Designing an antibody Fv against a DUF2007 domain

The target was a DUF2007 domain-containing protein from Muribaculaceae, possibly a single domain of the full protein. Its site combined a strand running from V8 to Y14, the adjoining loop at T15, helical residues from R59 to D74, and nearby E19, P52 and R54.

Target sequence: MKQNHDPVVLLATYTSQPEAHAVKGMLEANGIVCTVSDELMSTIYGGIGAFPARLYVLRSQLALAQQLLAEHNDV

Starting Fv: VH: EVQLVESGGGLVKPGGSLRLSCAASGYTSDKYYTHWVRQAPGKGLEWIGYIDLSNGVTHYNEKFKTRFTISVDKAKNSAYLQMNSLRAEDTAVYYCTRSKKYRLAFLYWGQGTLVTVSS VL: DIQMTQSPSSLSASVGDRVTITCRASEDINYSLAWYQQKPGKVPKLLIYDADFLHTGVPSRFSGTGSGTDYTLTISSLQPEDVATYFCQQSFDPPYTFGQGTKLEIK

Backbone model:
């Protein structure tokens, strides 16, 4: 099967903006293209976790990003 | 290996309250979400909400937000579901599950605890 | 809320058949879809995450595909132990909703 494009997909959802941005920095340092796209709505539902920070990566890099997170988060 | 054990289910009358517990054994990590999911007899699955084990922040299905509260006791490696103003339609097996933040799929499931709301 | 609709609600197939179960989301869920198997009297078990990643220990006859709003679980050669109800679940936007289930039986 041929795939001619590499869509952006949801990798992770965080309740902590600092955590989301720290993870983004770690992934970028390892060559992962990623975006945090979330800050927008964290206050709408009363301030606790209803629209957490979302971290997006390229679909082709999803498996590697998850592997890096497993190594980072399971220390 | 993580094992989850729910407890606290039972028979309760409409309008009553019940607190469910989810004890985790094995490796403990602040990097998981603990979710509550229920299944009415012979029916499908319904997500109730989760708690971030690292900071205690919760997120609820709006359907349950006014009646159900999720909490965690990190020292006991346990999560709780407080259910108030129970109705007959809340009769279900209640599961606790865990997901990673970077993979919101339910990896670990407890055996479930039955809550029956009946007069 | 994103609604998840499974098709068919039930099916009967013979051992060795290729089985296909579909799941449609009411809006684009961006590959954020999992499949679960629940055997009679047992708790649900993760089969597939992120639309097409096979969870560790799941037989390779299970596979997932799809994008956007339409996703498919395939069992390439049905086995007797695959009798179960199968659920899809979106994890893109809370509340994290499940399909109503597809009951699979051996005829």
């Amino acid at each position: 099967m041929k795939q001619n494009h590499d869509p952006v997909v949801l990798l992770a959802t965080y309740t902590s903006q600092p955590e989301a941005h720290a993870v983004k920095g770690m992934l970028e340092a390892n060559g992962i293209v990623c975006t945090v796209s979330d800050e927008l709505m964290s206050t709408i539902y009363g301030g606790i976790g209803a629209f957490p920070a979302r971290l997006y990566v390229l679909r082709s890099q999803l498996a590697l990003a998850q592997q890096l997170l497993a190594e980072h988060n399971d220390v | 290996e993580v094992q989850l054990v729910e407890s606290g289910g039972g028979l309760v009358k409409p309008g009553g309250s019940l607190r469910l517990s989810c004890a985790a054994s094995g490796y403990t990590s602040d990097k998981y979400y603990t979710h509550w999911v229920r299944q009415a007899p012979g029916k499908g699955l319904e997500w109730i909400g989760y708690i971030d084990l690292s900071n205690g922040v919760t997120h609820y299905n709006e359907k349950f937000k006014t009646r159900f509260t999720i909490s965690v006791d990190k020292a006991k490696n346990s999560a709780y579901l407080q259910m108030n103003s129970l109705r007959a339609e809340d009769t279900a097996v209640y599961y606790c599950t865990r997901s990673k933040k970077y993979r919101l799929a339910f990896l670990y499931w407890g055996q479930g605890t039955l809550v029956t709301v009946s007069s | 809320d994103i609604q998840m609709t499974q098709s068919p609600s039930s099916l009967s197939a013979s051992v060795g058949d290729r089985v296909t179960i579909t799941c449609r989301a009411s809006e684009d869920i961006n590959y954020s879809l999992a499949w679960y198997q629940q055997k009679p009297g047992k708790v649900p078990k993760l089969l597939i995450y992120d639309a097409d990643f096979l969870h560790t220990g799941v037989p390779s006859r299970f596979s997932g595909t799809g994008s956007g709003t339409d996703y498919t679980l395939t069992i390439s050669s049905l086995q007797p132990e695959d009798v179960a109800t199968y659920f899809c679940q979106q994890s893109f936007d809370p509340p994290y909703t499940f399909g109503q289930g597809t009951k699979l039986e051996i005829k």

HC and LC mark the antibody's heavy and light chains, each numbered sequentially rather than by an antibody scheme. Every design modified the baseline, the best sequence up to that point. All structures and binding effects described here were computed, not measured.

Design 1. LC N30E + Y31M, in CDR-L1, gave a much lower predicted affinity. LC N30 had hydrogen-bonded to the backbone of target V8 and packed against V9, whereas glutamate only grazed the strand. LC Y31 had covered target P7, V9 and R59, and methionine retained just R59. A new contact between HC L104 and target T13 evidently did not compensate, and either substitution could have been responsible.

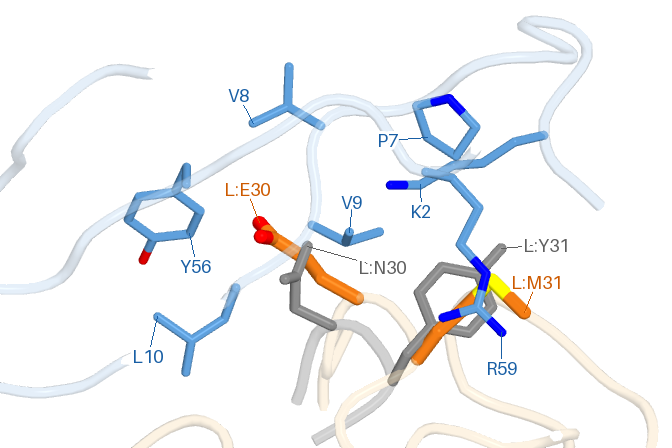
LC N30E + Y31M near target P7, V8, V9 and R59, with old side chains gray, new ones orange and target residues blue. The close-ups each come from a single predicted structure, whose polar contacts are dashed; the text counts only contacts that most of the models share.

Design 2. With LC F53S + F92Y, the Fv was expected to be a far weaker binder. No reliable pose emerged. LC F53, in CDR-L2, had rested on target L62 and A63, a nonpolar patch that serine would cover poorly. LC F92, in CDR-L3, had packed against target L10 and made a backbone hydrogen bond to R54. This design alone could not separate their effects.

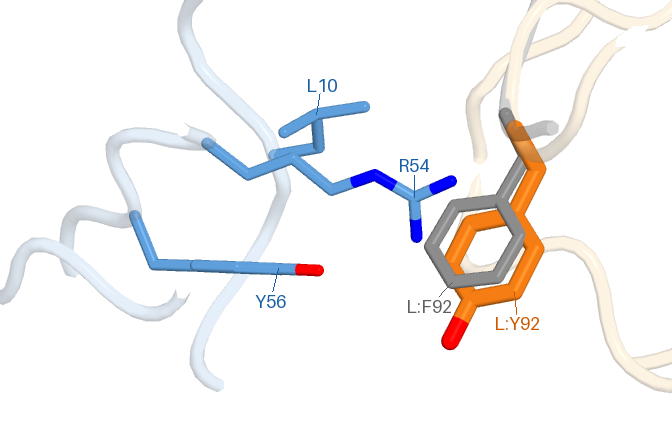
LC F92Y, overlaid on the earlier pose, with target L10, R54 and Y56.

Design 3. HC R103L, in CDR-H3, left predicted affinity essentially unchanged. Arginine had only brushed target L11 and Q66, and leucine brushed L11, suggesting that the positive charge contributed little. The baseline stayed as it was.

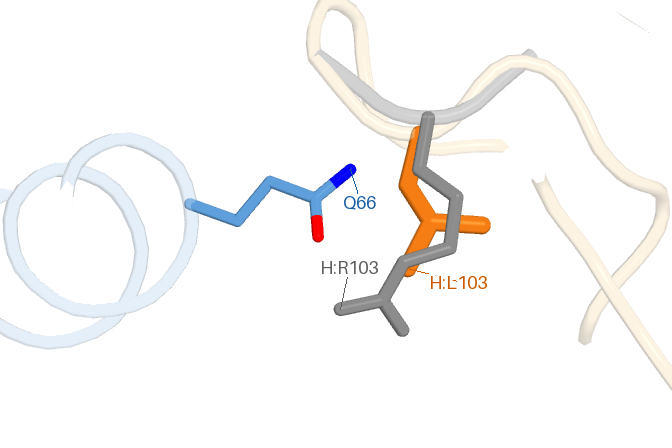
HC R103L beside target Q66.

Design 4. HC T34L + LC I29V was predicted to bind more tightly and became the baseline. Neither position, in CDR-H1 and CDR-L1 respectively, touched the target steadily before or after. Altered packing beneath the loops was a possible cause, but the contacts did not explain the gain or assign it to either substitution.

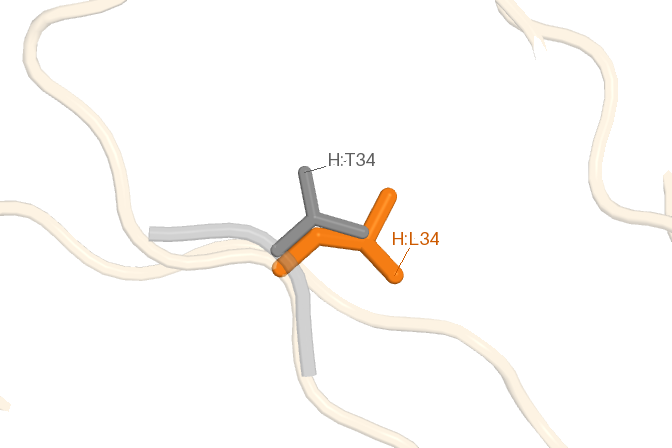
HC T34L, with no target residue close enough to be drawn.

Design 5. HC Y33S + Y50H was expected to hurt badly. HC Y33, in CDR-H1, had hydrogen-bonded to the backbone of target T13 and packed against T13 and T15, while HC Y50, in CDR-H2, also lay against T15. The variant could not be placed with confidence. Smaller side chains may have left the threonines poorly enclosed.

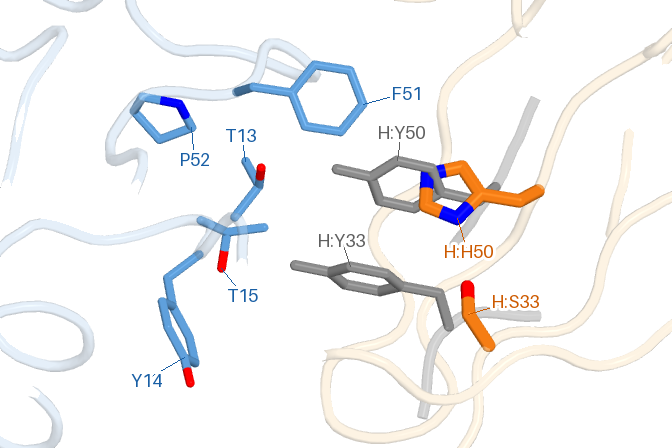
HC Y33S + Y50H near target T13, Y14, T15 and P52.

Design 6. For LC S32H, in CDR-L1, predicted affinity was far lower. Serine had scarcely reached target L10, whereas histidine packed against it and hydrogen-bonded to its backbone. Elsewhere, however, HC Y102 lost target L11, LC Y31 lost target P7, and LC D50 lost its packing on target L62. The larger side chain seemed to displace its neighbours.

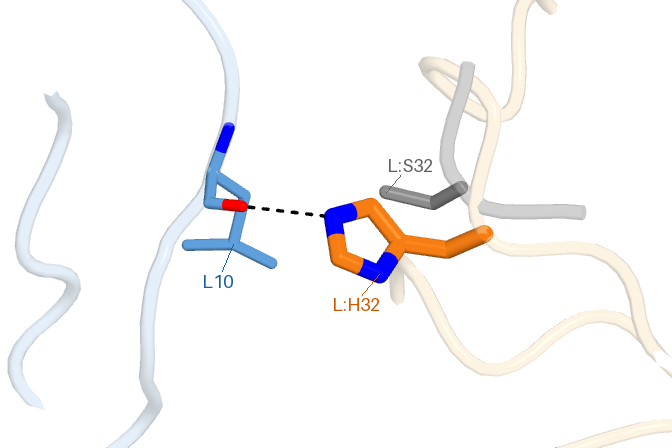
LC S32H beside target L10.

Design 7. LC S32W was predicted to bind much more weakly. Tryptophan hydrogen-bonded to the backbone of target L10 and spread across L10, L11 and A12, well beyond serine's reach, but LC Y31 again lost target P7. Together, the two rings suggested that this position needed a small residue, whatever local contacts a large one offered.

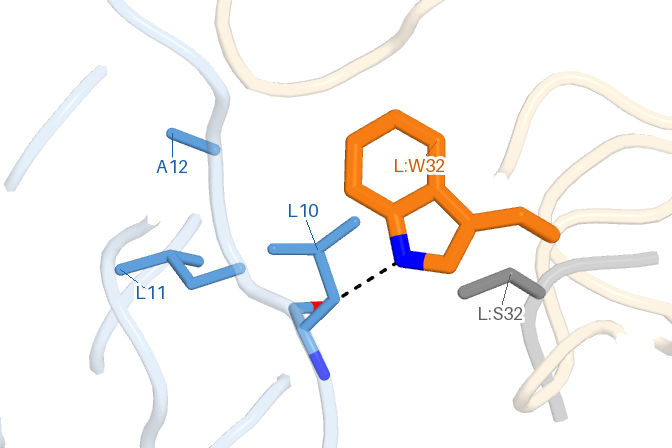
LC S32W with target L10, L11 and A12.

Design 8. HC Y102L + LC S91L produced a large drop in predicted affinity. HC Y102, in CDR-H3, had lain between strand and helix against target L11, Q66, L69 and A70, and the shorter leucine no longer reached A70. LC position 91, in CDR-L3, only skimmed target L10 with either residue. Poorer filling at the first position or crowding at the second could have explained the loss.

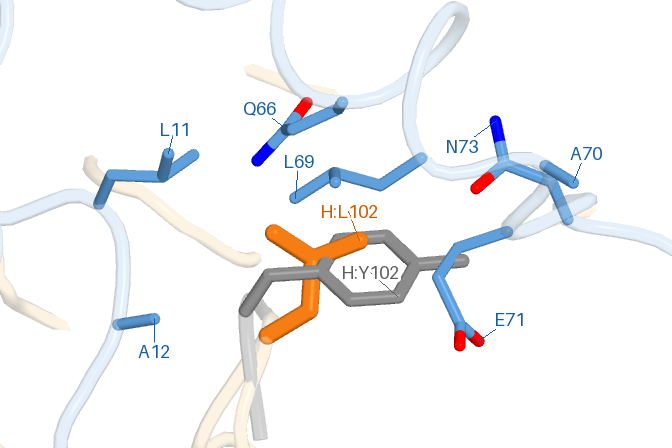
HC Y102L with target L11, Q66, L69 and A70.

Design 9. HC Y33D + R103L was expected to be a weaker binder. Aspartate lost the tyrosine's hydrogen bond to target T13 and its packing on T13 and T15. HC K101 also lost its salt bridge to target E19, although HC L104 gained contact with target L10. HC L103 still just brushed target L11. Since R103L alone had been neutral on an earlier baseline, Y33D was the likelier cause.

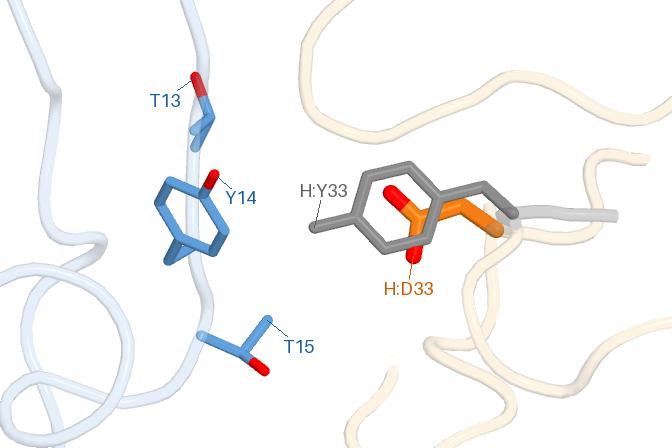
HC Y33D near target T13, Y14 and T15.

Design 10. HC R103I was expected to help, and it was carried forward. Isoleucine made only glancing contact with target Q66, but neighbouring HC Y102 gained hydrogen bonds to target D74 and the backbone of A70. LC D93 lost its salt bridge to target R54. Because leucine had been neutral here, removing the charge seemed insufficient; isoleucine's branching close to the backbone may have positioned CDR-H3 better.

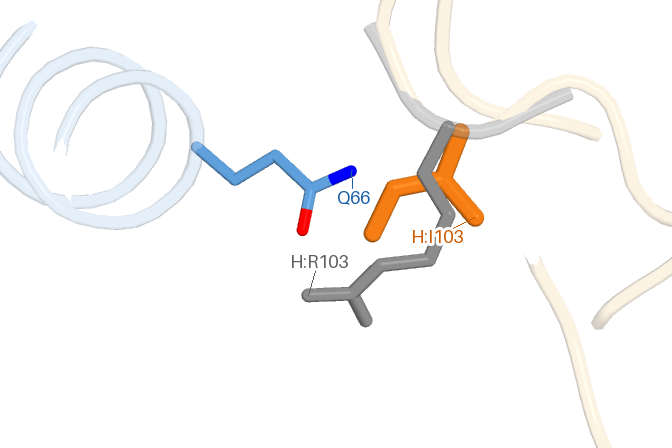
HC R103I beside target Q66.

Design 11. Predicted affinity fell steeply with HC Y102L + LC Y31I, and no dependable pose was found. Leucine lacked the hydroxyl suited to tyrosine's new hydrogen bonds with target A70 and D74, as well as its broad ring. Isoleucine replaced the ring covering target P7, V9 and R59. Neither substitution could be blamed alone.

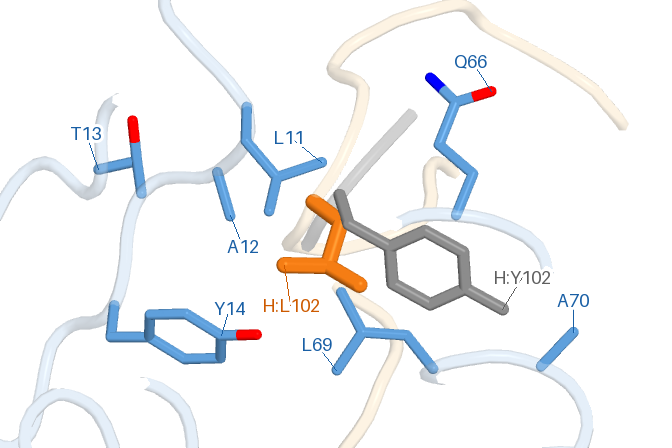
HC Y102L, overlaid on the earlier pose, with target L11, Q66, L69 and A70.

Design 12. HC Y27T + Y32D, in CDR-H1, gave a higher predicted affinity and became the baseline. Threonine gave up HC Y27's packing on target V75. HC Y32 had made no steady contact, and aspartate placed a negative charge near the similarly charged target D74. HC Y102 also lost its hydrogen bond to target A70. These changes looked unfavourable and left the improvement unexplained.

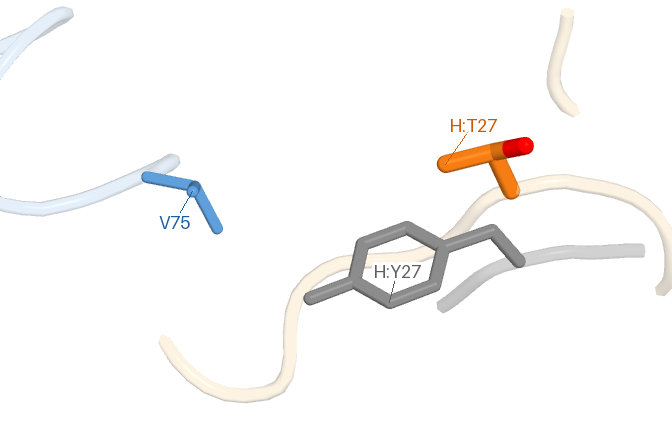
HC Y27T beside target V75.

Design 13. LC Y31N was predicted to bind far more weakly. The complex could no longer be modelled with confidence. Small, polar asparagine presumably could not replace a ring spanning target P7, V9 and R59. This isolated the position's importance and suggested that losing LC Y31 had contributed in designs 1 and 11.

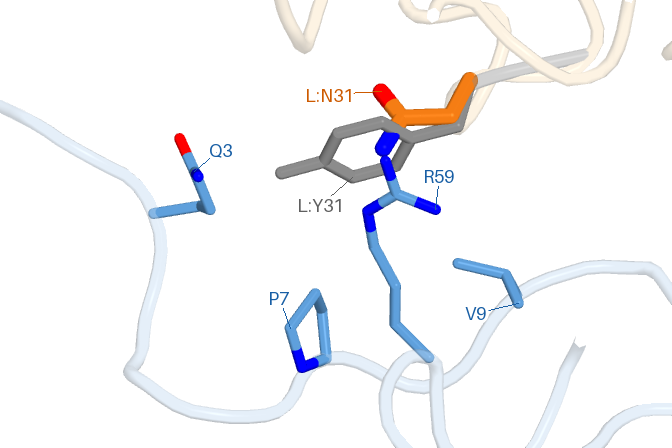
LC Y31N, overlaid on the earlier pose, with target P7, V9 and R59.

Design 14. LC F92Y made no appreciable difference to predicted affinity and was not kept. Tyrosine preserved the packing on target L10 and the backbone hydrogen bond to R54, and LC D93 regained its salt bridge to target R54. This tolerance pointed to LC F53S as the likelier problem in design 2, although the baseline had since changed.

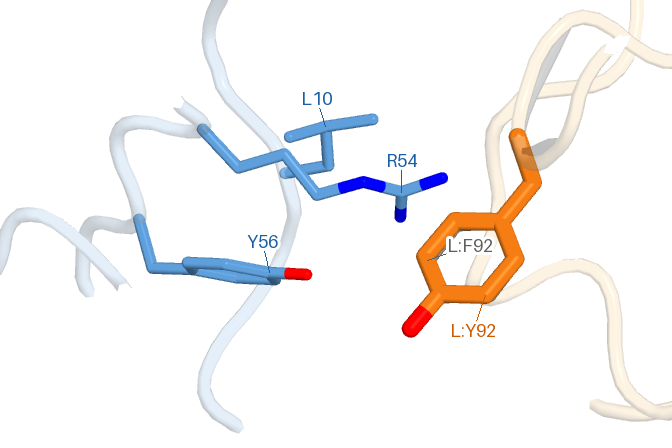
LC F92Y with target L10, R54 and Y56.

Design 15. With LC Y49L, in the framework just before CDR-L2, the Fv was expected to be a much weaker binder. The tyrosine had only lightly touched target Q66, yet the variant had no reliable pose. So slight a contact did not explain the loss; the ring may have supported the adjacent loops.

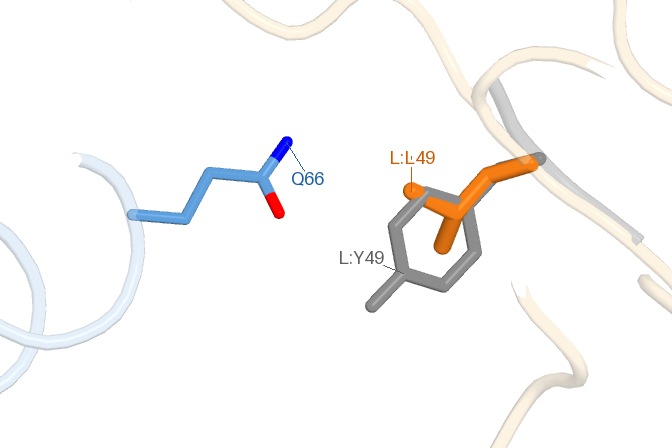
LC Y49L, overlaid on the earlier pose, with target Q66.

The best overall was design 12, carrying HC Y27T + Y32D + T34L + R103I and LC I29V. It had a confidently modelled interface and was predicted to bind much more tightly than the starting Fv.

Final Fv: VH: EVQLVESGGGLVKPGGSLRLSCAASGTTSDKDYLHWVRQAPGKGLEWIGYIDLSNGVTHYNEKFKTRFTISVDKAKNSAYLQMNSLRAEDTAVYYCTRSKKYILAFLYWGQGTLVTVSS VL: DIQMTQSPSSLSASVGDRVTITCRASEDVNYSLAWYQQKPGKVPKLLIYDADFLHTGVPSRFSGTGSGTDYTLTISSLQPEDVATYFCQQSFDPPYTFGQGTKLEIK

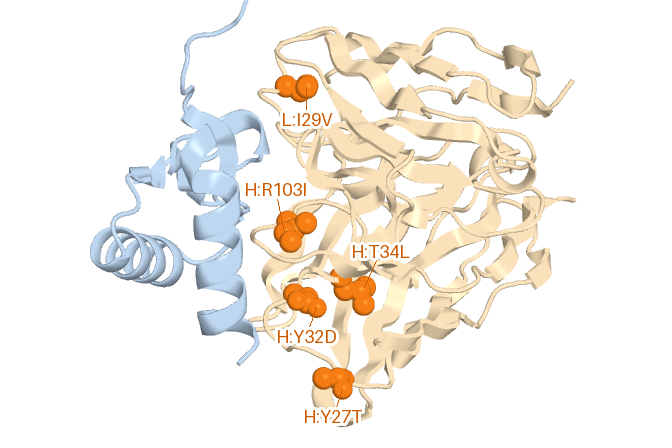
The final complex, with the target pale blue, the binder pale orange and side chains that differ from the start as orange spheres.

Against this target, the predictions favoured keeping broad aromatic side chains over the strand and helix. The clearest case was LC Y31 on target P7, V9 and R59. Paired substitutions also supported HC Y33 at target T13 and T15, HC Y102 between target L11 and the helix, and LC F53 on target L62 and A63. Either phenylalanine or tyrosine at LC 92 suited target L10.

Polar contacts surrounded these rings in the final model, though none was tested alone. HC K100 and K101 paired with target D74 and E19, and LC D52 with target R59. HC D52 and N55 hydrogen-bonded to target T15, LC D50 to target Q66, and LC N30 to the target strand's backbone. The salt bridge to target R54 appeared dispensable.

The predictions argued against shrinking the contacting rings, enlarging LC S32 or swapping framework LC Y49 for leucine. They favoured leaving that core intact and adjusting peripheral positions, as with isoleucine at HC 103 and the paired CDR-H1 and CDR-L1 substitutions carried forward.